Substitutions in a minibinder against an HPt domain-containing protein

The target is an HPt domain-containing protein from a Syntrophobacteraceae bacterium.

Target sequence: MERVEGDRELLRELLHLYFQEYPKLLAGISLAIDSRQADHVERLAHSLKSALLNLSAKPAADAAYHVERLGRDSKFQEAAASLTLLKKQLEVLHNAMVQHLKTSLP

Starting binder sequence: DEEDEEESEEEYLRILRGLAIFLELILKALRADGDGDGGDSGRRAERRARRLLRKIRRRLARFRERERLERAQ

A model of the two together, with the target as the first chain:
Amino acid sequence: MERVEGDRELLRELLHLYFQEYPKLLAGISLAIDSRQADHVERLAHSLKSALLNLSAKPAADAAYHVERLGRDSKFQEAAASLTLLKKQLEVLHNAMVQHLKTSLP
Amino acid sequence: DEEDEEESEEEYLRILRGLAIFLELILKALRADGDGDGGDSGRRAERRARRLLRKIRRRLARFRERERLERAQ
Repeated sequence: MERVEGDRELLRELLHLYFQEYPKLLAGISLAIDSRQADHVERLAHSLKSALLNLSAKPAADAAYHVERLGRDSKFQEAAASLTLLKKQLEVLHNAMVQHLKTSLP
Repeated sequence: DEEDEEESEEEYLRILRGLAIFLELILKALRADGDGDGGDSGRRAERRARRLLRKIRRRLARFRERERLERAQ
């Protein structure tokens, strides 16, 4: 328990980087959809889904799953619509994590 | 009493694994876009992500070693 302060600092740094960089990841998925790169959309969305499941962010993970499936099936217009929902869910996750840090992590 | 502490540690480790996956995705995206076009912010983000990924991996390795010691008792 003596190293809890070091672990909290690591988590804070990680969340700060996540907040700065996730829009770039979303832009990468959007570019893959616009370029009709079905395999790339599927792979990016699958990995994002896995990360979100590990973070217990089920609504965001479900949105990523829809993007994954629609990309696999080359339904790029629908994948773009689902990406909009994923963006919203990542904003919700962002706000929840900021609130969680204020109450659980000093 | 003691059950709550174990769940907190498992949750923390799950969060670290998820953030590691996310950092790997960021590094992939930065390399795909960024060698010619990433600019200063892309290079700074790449270095930061690599540093943090190393820190995560060290934390996960310490946890795995602790588990091995408990099992070897």

All structures and outcomes here are computed predictions, and none is a laboratory measurement.

Step 1 makes Ala29Arg in the binder's first helix, where alanine has no steady contact with the target. Predicted target engagement improves over the starting design. The arginine forms a salt bridge with target Glu21 and lies against Lys24 and Leu25, so it probably helps by reaching a surface that alanine cannot. This design becomes the incumbent, the best so far, on which further substitutions are made.

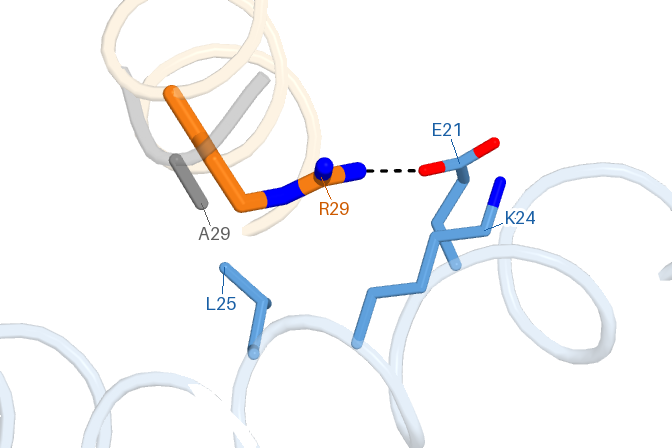
Ala29Arg, with the old side chain in gray, the new one in orange, and target Glu21, Lys24 and Leu25 in blue. Throughout, dashed lines are the polar contacts of just the one model drawn; some don't hold up in repeat predictions, and the text doesn't count them.

Step 2 is Ile21Leu/Arg29Met/Leu52Val/Arg66Pro. Binder Ile21 touches target Ser50, Ala51 and Asn54, and Arg29 holds its salt bridge. On the binder's second helix, Leu52 rests on target Glu13, Leu14 and Leu17, while Arg66 lies near target Arg3. With these substitutions, the modelled complex is weaker. Val52 keeps the same partners, but Leu21 loses target Ser50, and Met29 trades the salt bridge for nonpolar contact. Any of these could contribute.

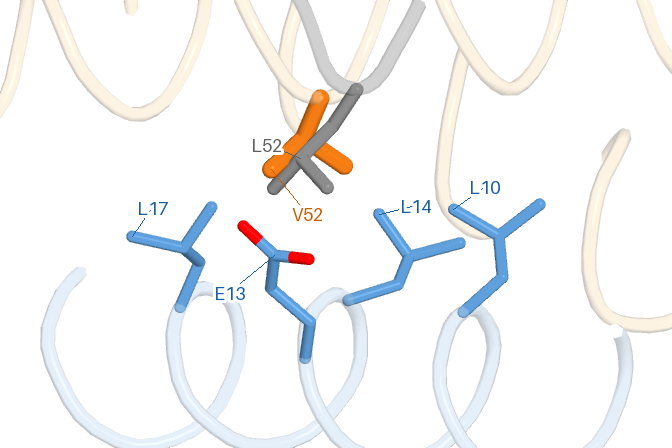
Leu52Val beside target Leu10, Glu13, Leu14 and Leu17.

Step 3 makes Leu52Gln alone, replacing the leucine that covers target Glu13, Leu14 and Leu17. Relative to the incumbent, it weakens the predicted association. Glutamine hydrogen-bonds to Glu13 and still touches Leu14, but leaves Leu17. The likely lesson is that a polar amide is a poor cover for these target leucines, even when it finds a hydrogen bond.

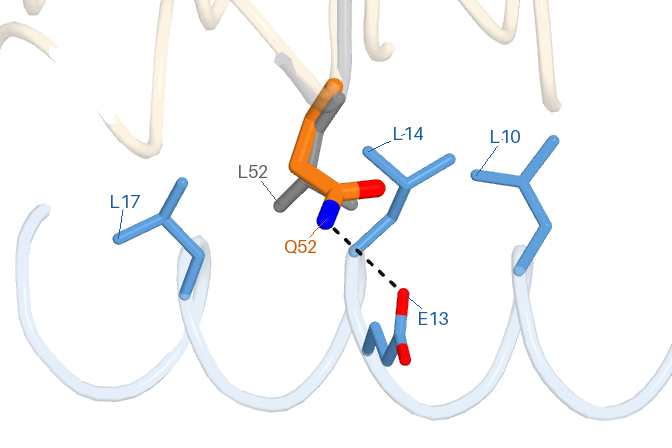
Leu52Gln beside target Leu10, Glu13, Leu14 and Leu17.

Step 4 is Glu11Leu/Leu52Ile. Binder Glu11, in the first helix, hydrogen-bonds to target His100, and Leu52 covers the patch just described. Swap in the pair and the design is expected to bind more weakly. Leu11 makes no steady contact, while Ile52 keeps leucine's partners. The cost may lie in the lost hydrogen bond or in isoleucine's different branching.

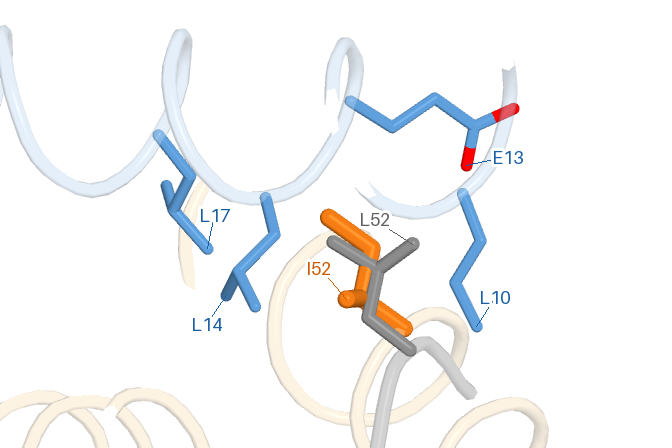
Leu52Ile with target Leu10, Glu13, Leu14 and Leu17.

Step 5 is Ile21Gln/Ala49Val. Binder Ile21 sits on target Ser50, Ala51 and Asn54, and Ala49, in the second helix, grazes target Leu17. In predicted binding, the pair roughly matches the incumbent, and it is not kept. Gln21 hydrogen-bonds to target Asn54 and the Ala51 backbone, and Val49 settles against Leu17. The new hydrogen bonds may merely repay the cost of taking polar groups out of water.

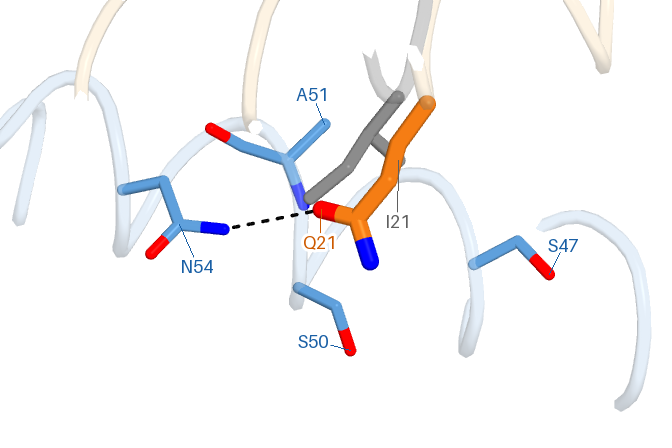
Ile21Gln among target Ser47, Ser50, Ala51 and Asn54.

Step 6 is Ser41Glu/Ala45Thr, at second-helix positions with no lasting target contact. The effect on predicted engagement is a large improvement, and both substitutions join Arg29 in the new incumbent. Thr45 rests against target Glu21, and Glu41 just reaches target Lys24. Elsewhere, binder Leu16, Leu19 and Phe22 pick up target Leu10, Leu55 and Glu21, respectively, though binder Arg59 leaves Leu10. Added packing and a favorable charge may seat the binder better, but neither substitution can be credited alone.

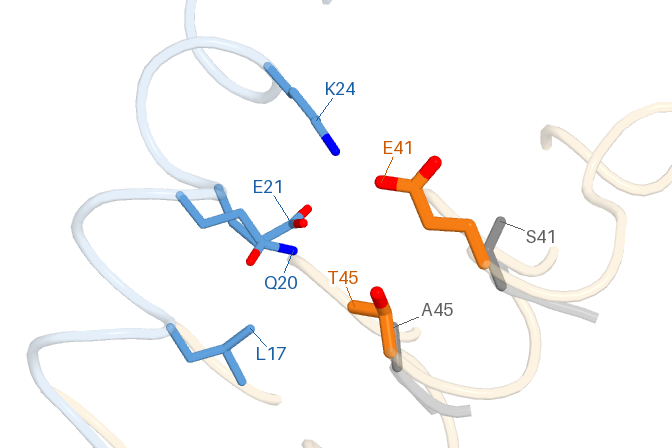
Ser41Glu and Ala45Thr facing target Leu17, Gln20, Glu21 and Lys24.

Step 7 is Tyr12Asn/Arg14His/Leu16Val/Arg29Glu, all in the first helix. Tyr12 lies on target Asp7 and hydrogen-bonds to its backbone, Arg14 brushes target Asn54, Leu16 touches target Leu10, and Arg29 pairs with target Glu21. When the set is introduced, the computed complex is weaker. Asn12 shifts to target Leu11 and His100, Val16 to target Leu14, and Glu29 to target His40 and Leu44. Reversing the charge at position 29 removes the salt bridge, one plausible cause among several.

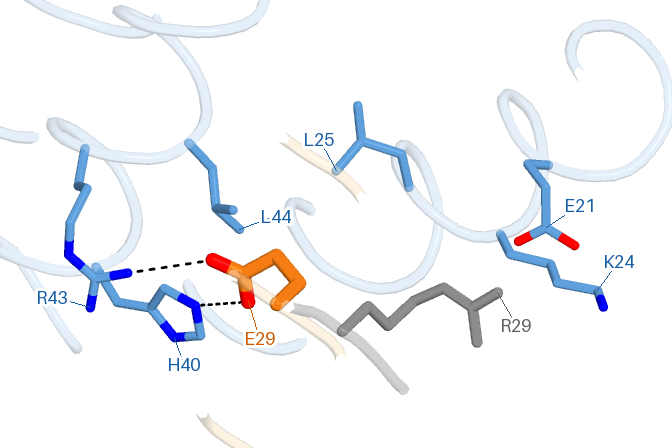
Arg29Glu with target Glu21, Lys24, Leu25, His40, Arg43 and Leu44.

Step 8 is Leu23Phe/Leu25Tyr/Arg29Gln/Glu41Ile. In the first helix, Leu23 contacts target Leu14 and Leu17, and Leu25 meets the target's own Leu25, Ser47 and Leu48. Binder Arg29 and Glu41 face target Glu21 and Lys24. Relative to the incumbent, the set greatly weakens the predicted association. Phe23 adds target Tyr18, and Tyr25 exchanges target Leu48 for Leu44, while Gln29 and Ile41 hardly engage. Both the lost charges and the bulkier rings could be responsible.

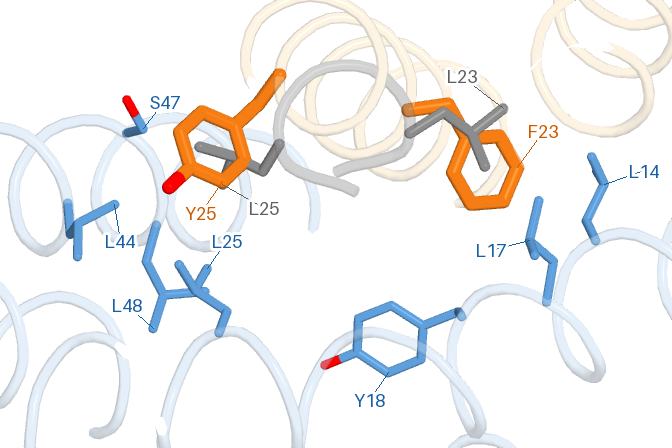
Leu23Phe and Leu25Tyr with target Leu14, Leu17, Tyr18, Leu25, Leu44, Ser47 and Leu48.

Step 9 is Tyr12Asn/Leu25Tyr, replacing the tyrosine on target Asp7 and the leucine on target Leu25, Ser47 and Leu48. Swap these in and the design ends up a much weaker predicted binder. Asn12 again turns to target Leu11 and His100, and Tyr25 again misses target Leu48. Binder Ile15 and Leu19 also lose target Leu55, suggesting that the first helix sits less well even with Arg29 and Glu41 retained.

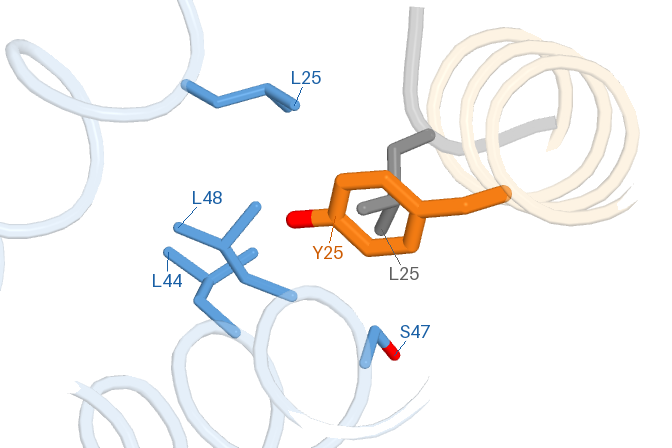
Binder Leu25Tyr against target Leu25, Leu44, Ser47 and Leu48.

Step 10 is Leu19Phe/Leu23Ile/Leu25Trp/Arg59Leu. Binder Leu19 nestles among target Leu14, Leu15, Tyr18 and Leu55, binder Leu23 and Leu25 sit as before, and Arg59 forms a salt bridge with target Asp7. The set underperforms the incumbent in predicted binding. Phe19 adds target Met97, and Trp25 adds target Ile29 and Leu44, but Ile23 loses target Leu14, and Leu59 gives up the salt bridge. The wider nonpolar contact apparently does not make up for the other changes.

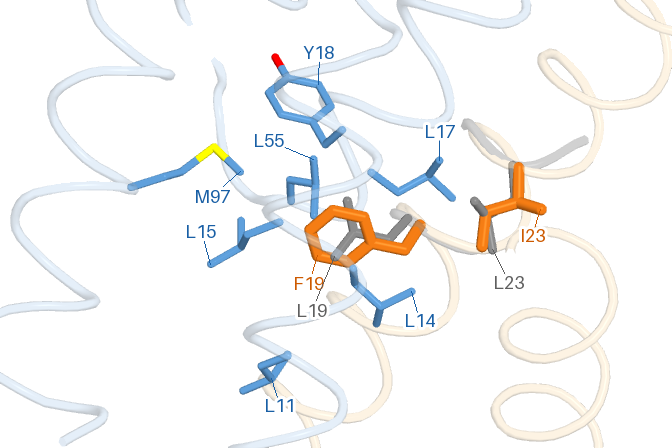
Leu19Phe and Leu23Ile with target Leu11, Leu14, Leu15, Leu17, Tyr18, Leu55 and Met97.

Step 11 is Phe22Trp/Glu41Asp/Leu52Val/Lys55Glu. Binder Phe22 contacts target Tyr18, Glu21, Tyr22 and Leu25, Glu41 grazes target Lys24, and Leu52 covers its usual patch. Lys55 lies along target Leu10 and pairs with Glu13. Predicted engagement is sharply reduced. Trp22 trades target Glu21 for Leu48, Asp41 falls out of contact, Val52 keeps its partners, and Glu55 loses the salt bridge. Placing an acid near target Glu13 is a likely penalty, though it is not tested alone.

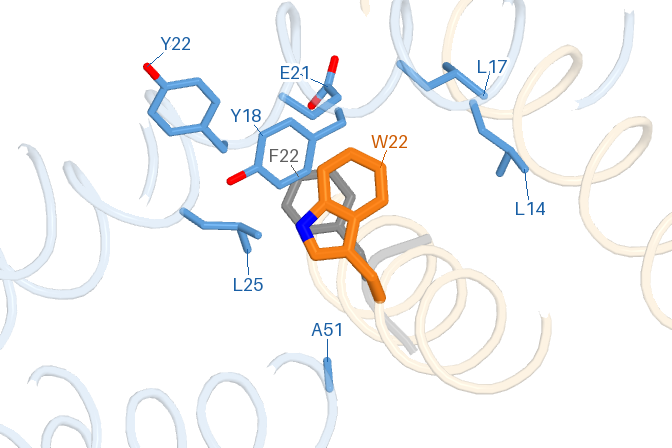
Phe22Trp among target Leu14, Leu17, Tyr18, Glu21, Tyr22, Leu25 and Ala51.

Step 12 is Leu52Ile/Lys55Trp/Arg59Leu/Arg62Asp, all in the second helix. Leu52 spans target Glu13, Leu14 and Leu17, Lys55 and Arg59 pair with target Glu13 and Asp7, and Arg62 skims target Arg3 and Asp7. With this set, the modelled complex is far weaker. Trp55 hydrogen-bonds to target Asp7, and Asp62 pairs with target Arg3, but the salt bridges from positions 55 and 59 vanish, and Ile52 loses target Leu17. Those losses probably outweigh the gains.

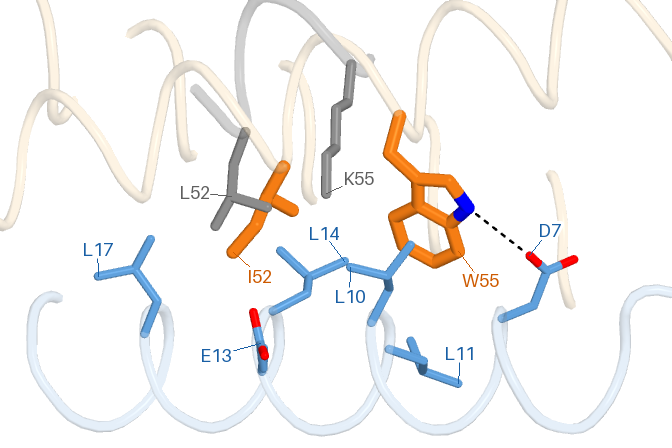
Leu52Ile and Lys55Trp with target Asp7, Leu10, Leu11, Glu13, Leu14 and Leu17.

Step 13 is Phe22Asn/Leu52Tyr/Lys55Leu/Ile56Tyr. Binder Phe22 sits by target Tyr18 and Tyr22, while Leu52, Lys55 and Ile56 together cover target Leu10, Glu13, Leu14 and Leu17. Relative to the incumbent, the predicted association is greatly weakened. The binder can no longer be placed reliably, so there are no new contacts to interpret. Removing a central ring while crowding in tyrosines may disrupt the nonpolar face.

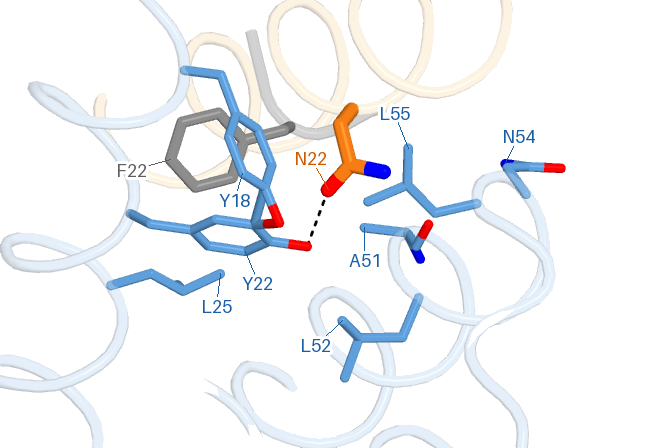
Phe22Asn with the target's Tyr18, Tyr22, Leu25, Ala51, Leu52, Asn54 and Leu55.

Step 14 makes Tyr12Phe, removing the hydroxyl from a residue that leans on target Asp7 and hydrogen-bonds to its backbone. Swap it in and the design is expected to bind much like the incumbent, which stays. Phe12 still lies against Asp7 without the hydrogen bond, so that bond seems to contribute little.

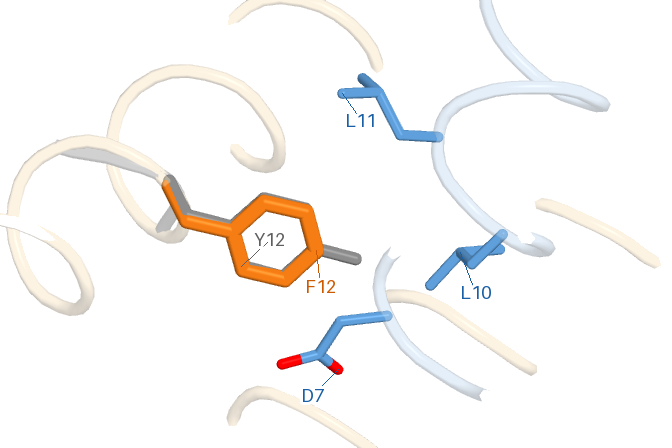
Tyr12Phe near target Asp7, Leu10 and Leu11.

Step 15 makes Ala32Glu at a first-helix position with no steady target contact. Its predicted binding about matches the incumbent's, and alanine is retained. Glu32 only brushes target His40, and binder Arg48 stops packing against target His16. The position is probably too peripheral for this change to matter.

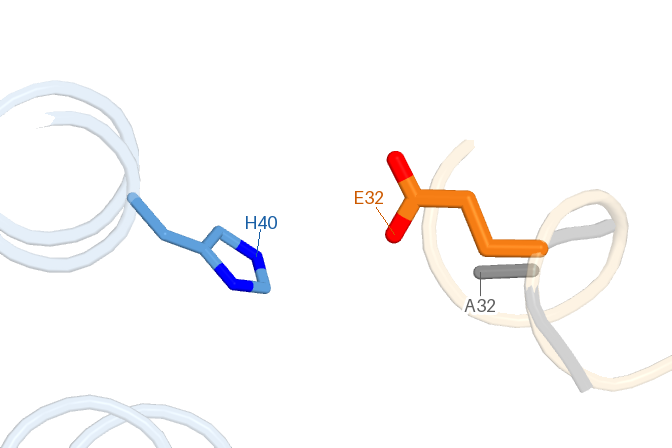
Ala32Glu near target His40.

Step 16 is Arg14Lys/Arg17Ile/Glu41Gln/Leu52Val. Both binder arginines lightly touch target Asn54, Glu41 grazes target Lys24, and Leu52 covers target Glu13, Leu14 and Leu17. Computed engagement falls far below the incumbent's. Ile17 now rests on target Asn54, and Val52 keeps its partners, but Gln41 disengages. Binder Leu25, Ile26 and Arg48 lose interactions with target Leu48, Leu17 and His16, respectively. The lost acid and shorter valine are suspects, though the contacts do not clearly explain so large a drop.

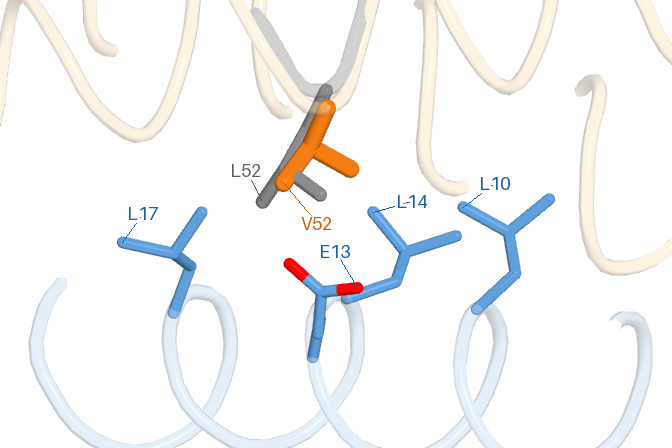
Leu52Val against target Leu10, Glu13, Leu14 and Leu17.

Step 17 is Leu19Phe/Phe22Ile/Leu25Met/Arg62Glu. Binder Leu19 touches target Leu14, Leu15, Tyr18 and Leu55, and Phe22 touches target Tyr18, Glu21, Tyr22 and Leu25. Binder Leu25 meets target Leu25, Ser47 and Leu48, while Arg62 skims target Arg3 and Asp7. When the set is introduced, the predicted complex is tighter, and it becomes the incumbent. Phe19 and Met25 keep their predecessors' partners, Ile22 sits on target Tyr18 and Ala51, and Glu62 makes no steady contact. Binder Ile21 and Ile26 gain target Ser47 and Leu25, respectively. Redistributed bulk may improve the fit, and less positive charge near target Arg3 may help, but the contributions cannot be separated.

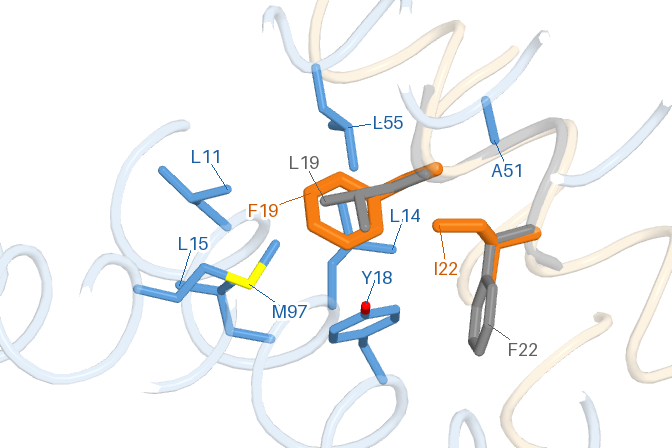
Leu19Phe and Phe22Ile with target Leu11, Leu14, Leu15, Tyr18, Ala51, Leu55 and Met97.

This incumbent is the best design overall and is predicted to bind far better than the start. It carries Leu19Phe/Phe22Ile/Leu25Met/Ala29Arg/Ser41Glu/Ala45Thr/Arg62Glu.

Final binder sequence: DEEDEEESEEEYLRILRGFAIILEMILKRLRADGDGDGGDEGRRTERRARRLLRKIRRRLAEFRERERLERAQ

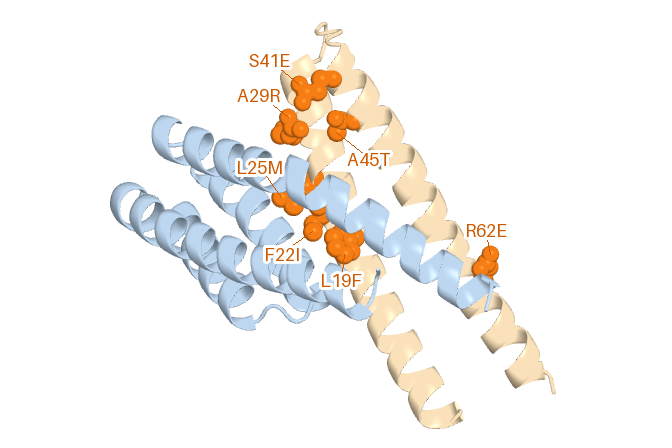
The final complex, with the target in pale blue, the binder in pale orange, and side chains that differ from the start as orange spheres.

The predictions favor a nonpolar center on the binder's first helix. Phe19, Ile22, Met25 and Ile26, supported by Ile15, Leu16 and Ile21, cover the leucine-rich surface around target Tyr18. On the second helix, they favor Leu52 over target Leu14 and Leu17, with Ile56 alongside.

Around that center, they favor complementary charges: binder Arg29 for target Glu21, Arg51 and Lys55 for target Glu13, and Arg59 for target Asp7. Binder Glu41, which forms a salt bridge with target Lys24 in the final model, is favored together with Thr45. At binder position 12, either tyrosine or phenylalanine serves.

The predictions disfavor glutamine at binder position 52. Every design with another replacement there also fares worse, as does every design with a large aromatic at 25 or without the positive charge at 29, 55 or 59, although those substitutions always come with others. New contacts alone are an unreliable guide, so avoid gaining them at the expense of the nonpolar fit or the salt bridges around it.